# Side-chain recognition between a minibinder and a sulfurtransferase

The target was a sulfurtransferase from Gammaproteobacteria.

Target sequence: MTAMHIAGREVHFNKHGLLASFNDWDNDVAEALAAEQGLALNDCHWAVIHFLREYYAFHEIPPSPKVIIRAIGHQVSPHLPCTRKNLQSLFPMGGCKQACRLAGLPEFYCHSC

Starting minibinder: MSERLKRIIEDVLETQNPTPDEKDEVRLAYFLAHQAGENEAERERLFREAAREIIAELRRRRQ

Here is the predicted structure of the unmutated complex.
Amino acid sequence: MTAMHIAGREVHFNKHGLLASFNDWDNDVAEALAAEQGLALNDCHWAVIHFLREYYAFHEIPPSPKVIIRAIGHQVSPHLPCTRKNLQSLFPMGGCKQACRLAGLPEFYCHSC
Amino acid sequence: MSERLKRIIEDVLETQNPTPDEKDEVRLAYFLAHQAGENEAERERLFREAAREIIAELRRRRQ
């Protein structure tokens, strides 16, 4: 298990590089992970991240890319529509996988998200 | 919840072998109904409306 110091606290990651506890996430964790990858988070990034966390909290499975696009497209981000192209360009380091990591989901389903 | 939702998916789609896309449709509708509904009766109503739309769309694709 590894740890990062983020906003004055220690945050733990498992051996696969995923957040060790789903509830140990906050916005500062997401910002730190994004900064590590050179990504600046905008409103559409946050819409995706928050949807992922709410959906996973409800179903205990990550949503597929198709579900993400359908749920958060033009309806979730009126300032910047979150189309399928925008989702892939928003998360250039793996698309849906990058989004799941920033959202602190405890697992990847490689073929689905 | 997972086992109850599995039965709901199978009942709505009238199959024990729904495709991944079909499961995703029903799961999203169920989630959205719970996000929007103020009580169980409203959540049930919203889900049934969404489920009817899913079924109608699937029947159109099969024709």
């Amino acid at each position: 298990m590894t740890a990062m110091h983020i906003a004055g606290r220690e945050v733990h990651f498992n051996k696969h590089g995923l957040l060790a506890s789903f509830n140990d996430w906050d916005n500062d964790v997401a910002e730190a992970l994004a900064a590590e990858q050179g990504l600046a988070l905008n409103d559409c990034h946050w819409a995706v991240i928050h949807f992922l966390r709410e959906y996973y909290a409800f179903h205990e499975i990550p949503p597929s890319p198709k579900v993400i696009i359908r749920a958060i497209g033009h309806q979730v981000s009126p300032h910047l529509p979150c189309t399928r192209k925008n989702l892939q360009s928003l998360f250039p380091m793996g698309g849906c996988k990058q989004a799941c990591r920033l959202a602190g989901l405890p697992e990847f389903y490689c073929h689905s998200c | 919840m997972s086992e109850r939702l599995k039965r709901i998916i199978e009942d709505v789609l009238e199959t024990q072998n729904p495709t991944p896309d079909e499961k995703d449709e029903v799961r999203l509708a169920y989630f959205l109904a719970h996000q929007a509904g103020e009580n169980e009766a409203e959540r049930e109503r919203l889900f049934r409306e969404a489920a009817r739309e899913i079924i109608a769309e699937l029947r159109r694709r099969r024709q």

All structures and binding effects described here were predicted by computation, and none should be taken as an experimental finding.

## The binder's second helix near the target's His59

The first mutant carried tryptophan in place of Asp21 and phenylalanine in place of Arg27, both in the binder's second helix. Asp21 had grazed the target's Lys66, while Arg27 had lain against the target's His59 and Ile61 and hydrogen-bonded to His59 through its own backbone. The swaps rendered the binder far less potent in prediction, and the starting design remained the parent sequence. No reliable bound arrangement emerged, perhaps because rigid rings fitted poorly where polar side chains had been.

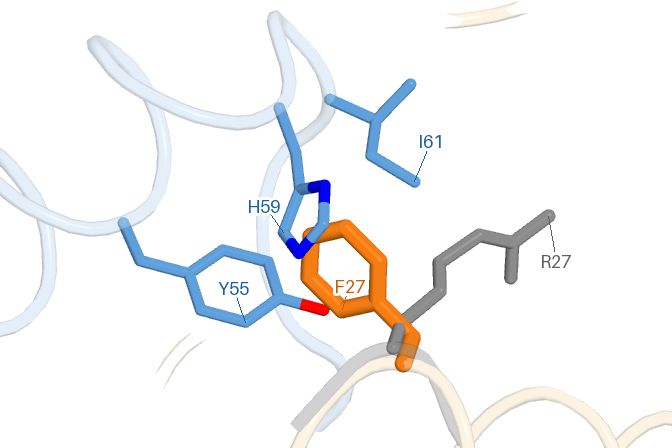
Phenylalanine in place of Arg27, laid onto the earlier design's pose, with the old side chain gray, the new one orange and the target's Tyr55, His59 and Ile61 blue. These views use one predicted model apiece and draw its polar contacts as dashes; some don't hold up in repeat predictions, and the text doesn't count them.

## Around the target's Phe58

Next came proline in place of Met1, which had rested on the target's Phe58, and methionine in place of Phe47, a third-helix residue with no lasting target contact. This mutant was predicted to perform better and became the parent sequence. Pro1 made no persistent contact, but Met47 reached Phe58, its flexible, nonpolar chain plausibly suiting the ring. The binder's Lys6 also met Phe58 and bonded to its backbone, and the binder's Tyr30 reached the target's His59. These gains apparently outweighed two losses: the salt bridge from the binder's Glu25 to the target's Arg70, and the hydrogen bond from the binder's Gln35 to the target's Glu54.

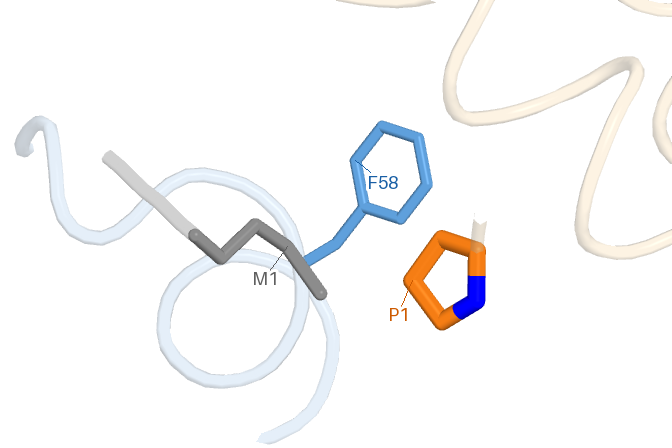
Proline in place of Met1 near the target's Phe58, with the old binder laid onto the new pose.

Tryptophan in place of Lys6, that first-helix partner of the target's Phe58, was paired with histidine in place of Gln35, which now only brushed the target's Glu54. The swaps severely compromised predicted affinity and were discarded. His35 met Phe58, while Trp6 lay against the target's His59, which the binder's Tyr30 no longer touched. The bulky indole may have crowded this edge.

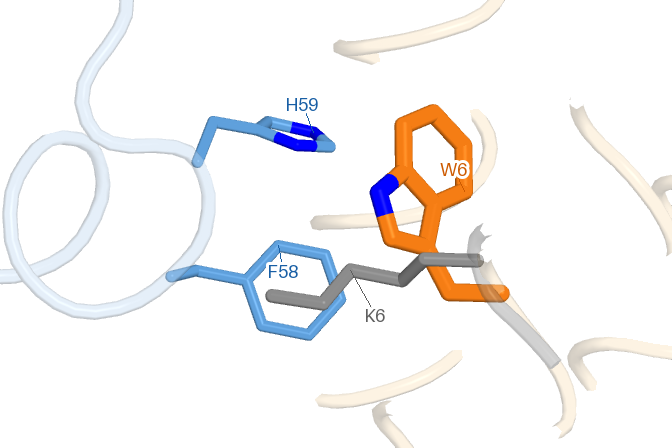
Tryptophan in place of Lys6, beside the target's Phe58 and His59.

Arginine in place of the same Lys6 came with phenylalanine in place of Tyr30, which had leaned on the target's Phe58 and His59. Compared with the parent sequence, the pair produced tighter modelled binding, and both swaps were carried forward. Arg6 had no stable target contact and Phe30 only skimmed Phe58. However, the binder's Ile9 now packed against that ring, and its Gln35 regained the bond to the target's Glu54, so the benefit probably came indirectly, through the seating of the helices.

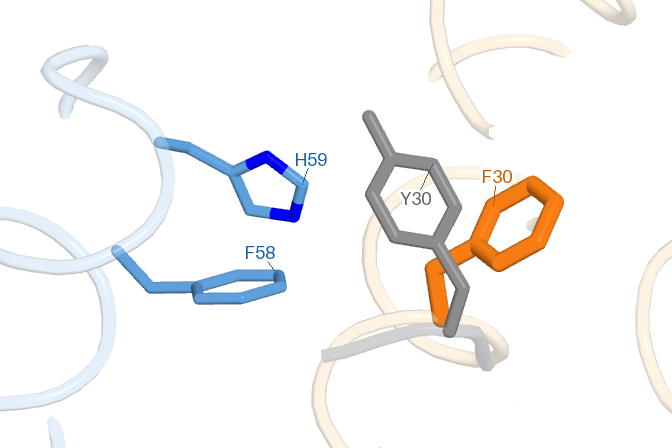
Phenylalanine in place of Tyr30, beside the target's Phe58 and His59.

## The middle of the interface and its margins

Another mutant had glutamate in place of Asp24 and leucine in place of Phe31. Asp24 had hydrogen-bonded to the target's Ser64 and touched its Val67; Phe31 had nestled among the target's Phe51, Glu54, Tyr55 and Phe58. The swaps rendered the binder less potent in the model and were dropped. Glu24 kept both partners and added a bond to the Ser64 backbone, but Leu31 retained only Tyr55 and Phe58. Leucine was probably too small for this aromatic hollow.

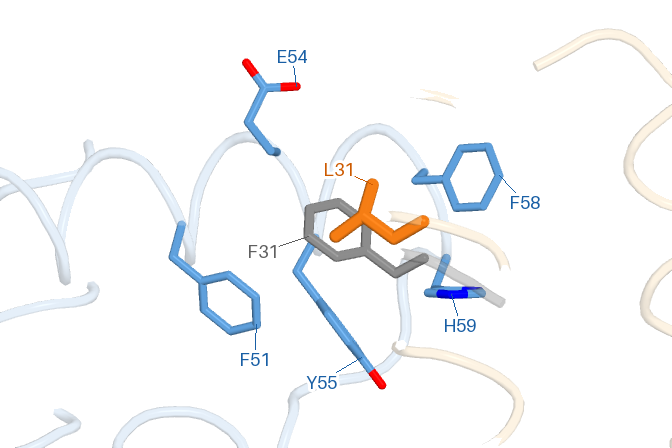
Leucine in place of Phe31, among the target's Phe51, Glu54, Tyr55, Phe58 and His59.

Methionine in place of Pro1, which by now rested on the target's Phe58, accompanied asparagine in place of Asp11, which made no regular target contact. The mutant was predicted to perform on par with the parent sequence, which was retained. Met1 also touched Phe58 and Asn11 stayed clear, so the interface seemed little altered.

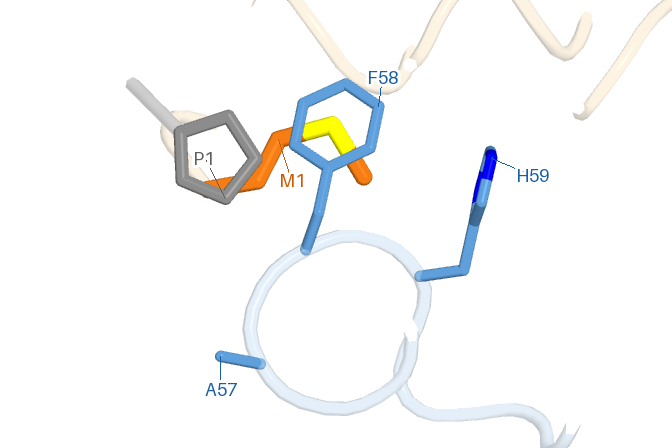
Methionine in place of Pro1, near the target's Ala57, Phe58 and His59.

Tryptophan in place of Arg27, the neighbor of the target's His59 and Ile61, was tried with tyrosine in place of His34, which had touched the target's Phe58. The swaps greatly compromised computed affinity and were not kept. Tyr34 still met Phe58, but Trp27 traded Ile61 for Phe58 and lost the backbone hydrogen bond, and the binder's Met47 left Phe58. Larger rings may have displaced the existing packing.

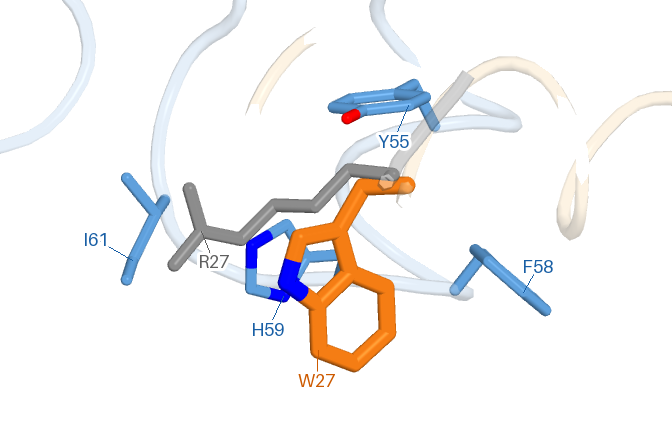
Tryptophan in place of Arg27, with the target's Tyr55, Phe58, His59 and Ile61.

Phenylalanine in place of Ile9, which had packed against the target's Phe58, was combined with lysine in place of Glu25, which had lightly touched the target's Arg70. The pair produced much looser predicted binding and was set aside. Phe9 met the target's His59 instead, and Lys25 brought a positive charge close to Arg70. The binder's Arg27 lost the target's Ile61, and its Met47 lost Phe58. Repulsion and a shifted fit could both have contributed.

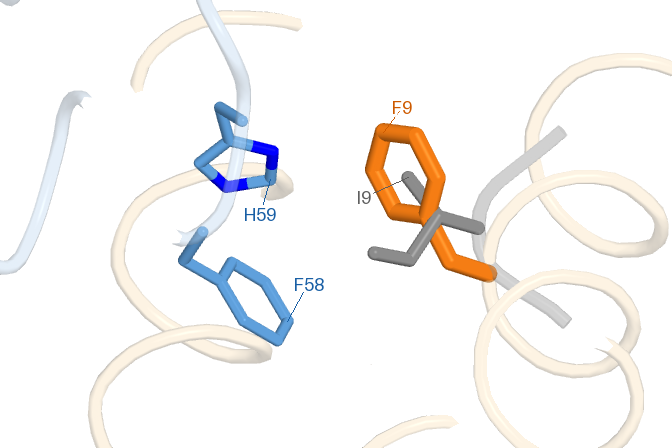
Phenylalanine in place of Ile9, beside the target's Phe58 and His59.

## The target's His59–Ile61 edge and aromatic hollow

Phenylalanine in place of Arg27 returned, now with leucine in place of Met47, changing the residues that met the target's His59–Ile61 edge and Phe58, respectively. The swaps rendered the binder far less potent by prediction and were rejected. Again no dependable complex was modelled, which cast suspicion on Phe27, the swap shared with the first mutant.

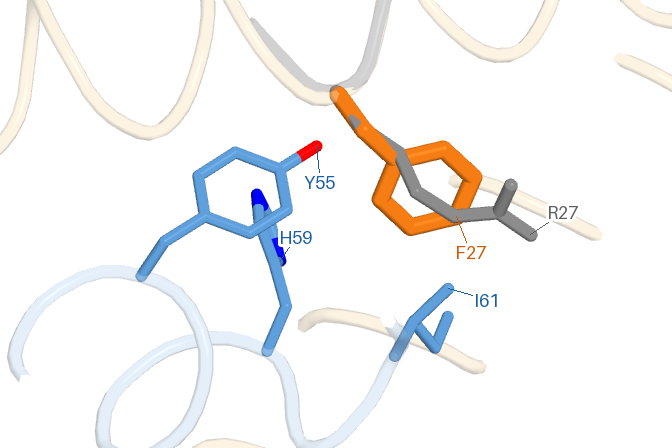
Phenylalanine in place of Arg27, near the target's Tyr55, His59 and Ile61.

Lysine in place of Arg27, at that same edge, came with methionine in place of Leu28, which had packed against the target's Phe51, Val67 and Arg70. The mutant was expected to perform worse than the parent sequence and went no further. Lys27 kept the backbone bond and packing with the target's His59 but missed its Ile61, while Met28 held only Phe51. Preserving charge and greasiness was apparently insufficient without the original shapes.

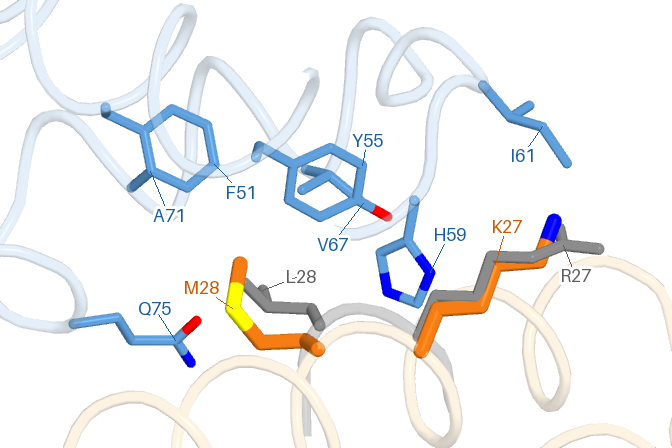
Methionine in place of Leu28 and lysine in place of Arg27, with target residues including Phe51, His59, Ile61 and Val67.

Glutamine in place of Arg27 and isoleucine in place of Phe31 altered both the residue beside the target's His59 and the occupant of the aromatic hollow. The swaps sharply compromised modelled affinity and were abandoned. No binding mode could be assigned with confidence; shrinking both side chains may have removed too much of the fitted surface.

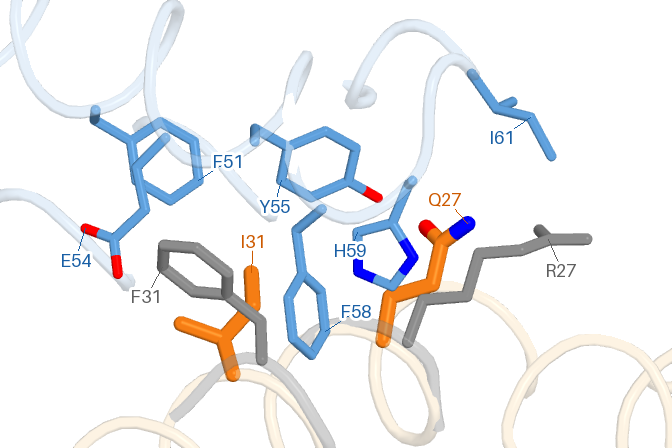
Isoleucine in place of Phe31 and glutamine in place of Arg27, facing the target's Phe51, Glu54, Tyr55, Phe58, His59 and Ile61.

The same two contact sites then received lysine in place of Arg27 and leucine in place of Phe31. These produced far looser computed binding than the parent sequence, which stood. Lys27 again missed the target's Ile61, and Leu31 touched the target's Phe51, Tyr55 and Phe58 but not Glu54. Each swap had appeared in a mutant with a milder loss, suggesting that their costs accumulated.

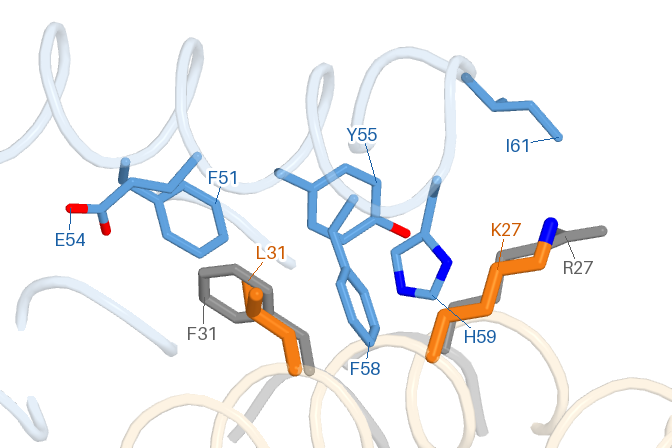
Leucine in place of Phe31 and lysine in place of Arg27, facing the target's Phe51, Glu54, Tyr55, Phe58, His59 and Ile61.

Tyrosine in place of Asp21, which had grazed the target's Lys66, was paired with tyrosine in place of Phe31 in the hollow. The swaps rendered the binder less potent in prediction and were not adopted. Tyr21 merely brushed the target's Lys66 and Arg70. Tyr31 preserved the ring's packing and hydrogen-bonded to the target's Glu54, but the binder's Gln35 lost its own bond there. The hydroxyl may have paid for leaving water while only replacing an existing interaction.

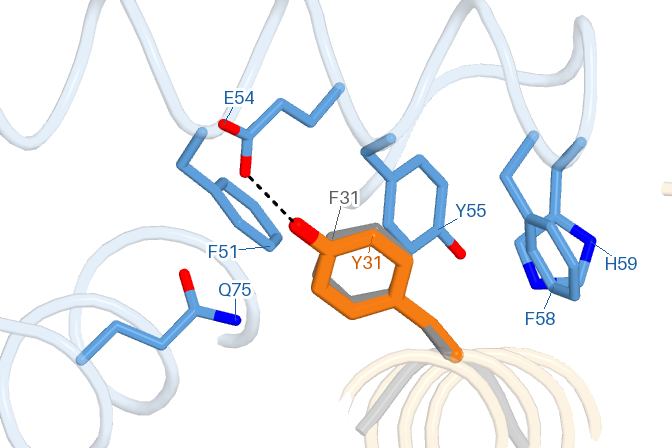
Tyrosine in place of Phe31, with target residues including Phe51, Glu54, Tyr55 and Phe58.

## The flanks at the target's Phe58 and Ser64

Valine in place of Ile9 and arginine in place of His34 changed two partners of the target's Phe58. The mutant was predicted to perform worse, leaving the parent sequence in place. Both new residues touched Phe58, and Val9 also met the target's His59. The binder's Leu5 and Arg6 reached Phe58 too, Arg6 bonding to its backbone. Yet the binder's Pro1 and Phe31 lost that ring and its Arg27 lost the target's Ile61, so peripheral gains seemingly came at the expense of central packing.

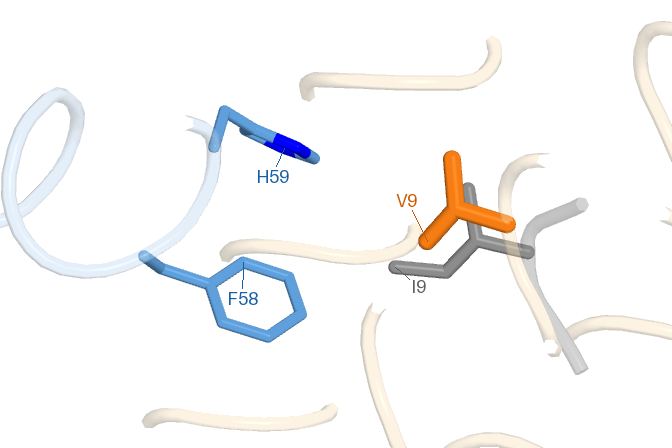
Valine in place of Ile9, beside the target's Phe58 and His59.

Tryptophan in place of Asp24, the partner of the target's Ser64 and Val67, came with methionine in place of Phe30, which had skimmed the target's Phe58. The swaps heavily compromised predicted affinity and were discarded. The model found no convincing placement for the binder. An indole was plausibly ill suited to a site where a small carboxylate had accepted a hydrogen bond.

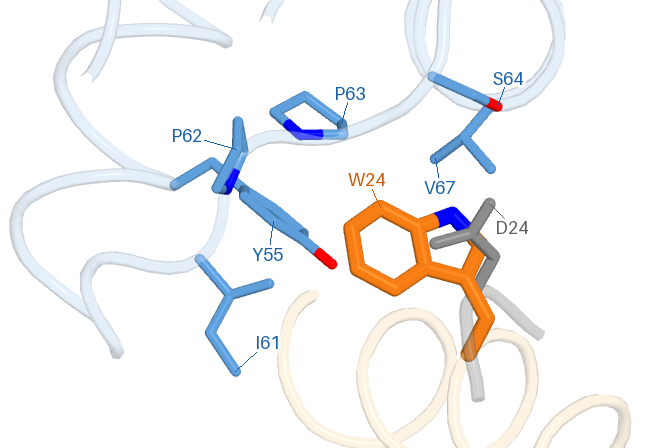
Tryptophan in place of Asp24, with target residues including Ile61, Pro62, Pro63, Ser64 and Val67.

Isoleucine in place of Pro1, which had rested on the target's Phe58, accompanied aspartate in place of Glu10, which had no sustained target contact. The pair produced much looser modelled binding and was dropped. Ile1 still touched Phe58 and Asp10 stayed clear, so the contacts did not explain the loss. Aspartate's poorer helix-forming tendency was one possible cause.

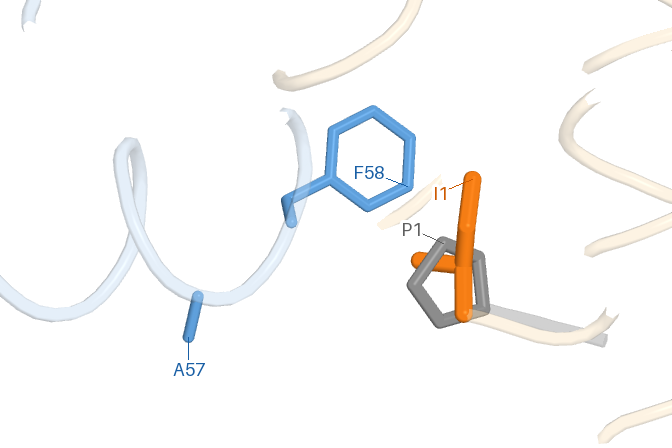
Isoleucine in place of Pro1, near the target's Ala57 and Phe58.

Asparagine in place of Asp24 and glutamate in place of Arg27 changed the residues facing the target's Ser64 and Val67 and its His59 and Ile61, respectively. The swaps rendered the binder far less potent by computation and were not kept. Asn24 touched Val67 without bonding to Ser64, Glu27 held His59 but missed Ile61, and the binder's Met47 left the target's Phe58. The neutral amide was probably a weaker acceptor, and glutamate too short to replace arginine.

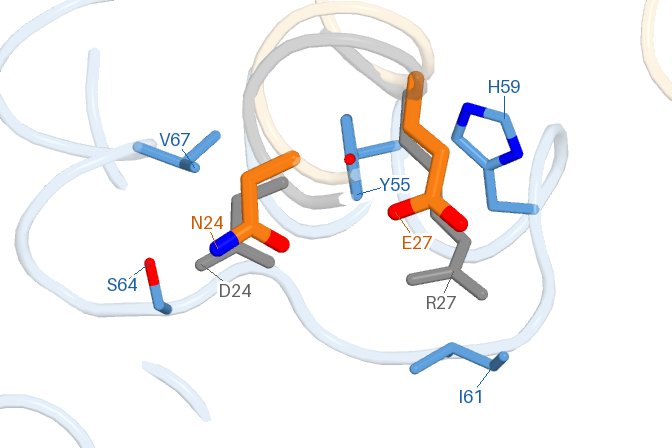
Glutamate in place of Arg27 and asparagine in place of Asp24, with the target's Tyr55, His59, Ile61, Ser64 and Val67.

## What the target asked of a binder

The best design was the fourth mutant, carrying Pro1, Arg6, Phe30 and Met47. It was predicted to bind far better than the starting design, with a confidently modelled interface.

Final sequence: PSERLRRIIEDVLETQNPTPDEKDEVRLAFFLAHQAGENEAERERLMREAAREIIAELRRRRQ

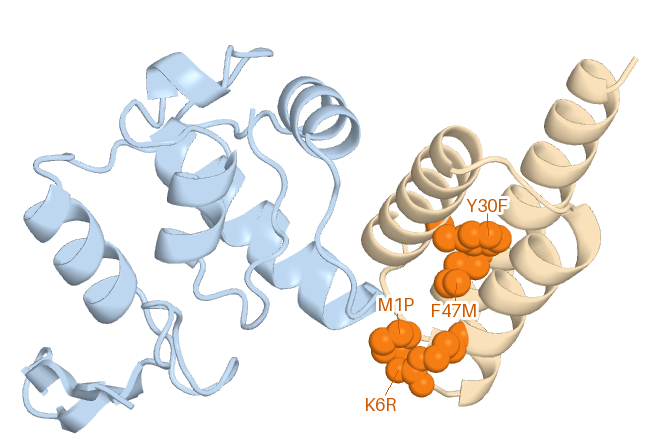
The final complex, with the target pale blue, the binder pale orange and side chains that differ from the start as orange spheres.

Because swaps always came in pairs, the preferences at single positions remained inferences. The predictions favored a second helix presenting phenylalanine at position 31 to the target's Phe51, Glu54, Tyr55 and Phe58, and leucine at 28 to its Phe51, Val67 and Arg70. They favored arginine at 27, spanning the target's His59 and Ile61, a small carboxylate at 24 for its Ser64, and glutamine at 35 for its Glu54. Around the target's Phe58, they favored a close-fitting, mostly nonpolar collar of the binder's Pro1, Ile9, His34 and Met47, with methionine also tolerated at position 1.

The predictions argued against replacing the binder's Arg27 or Phe31, even conservatively, against bulky rings at its positions 6, 9, 21 and 24, and against positive charge facing the target's Arg70. Added contacts at the margins brought no predicted benefit when the central packing gave way.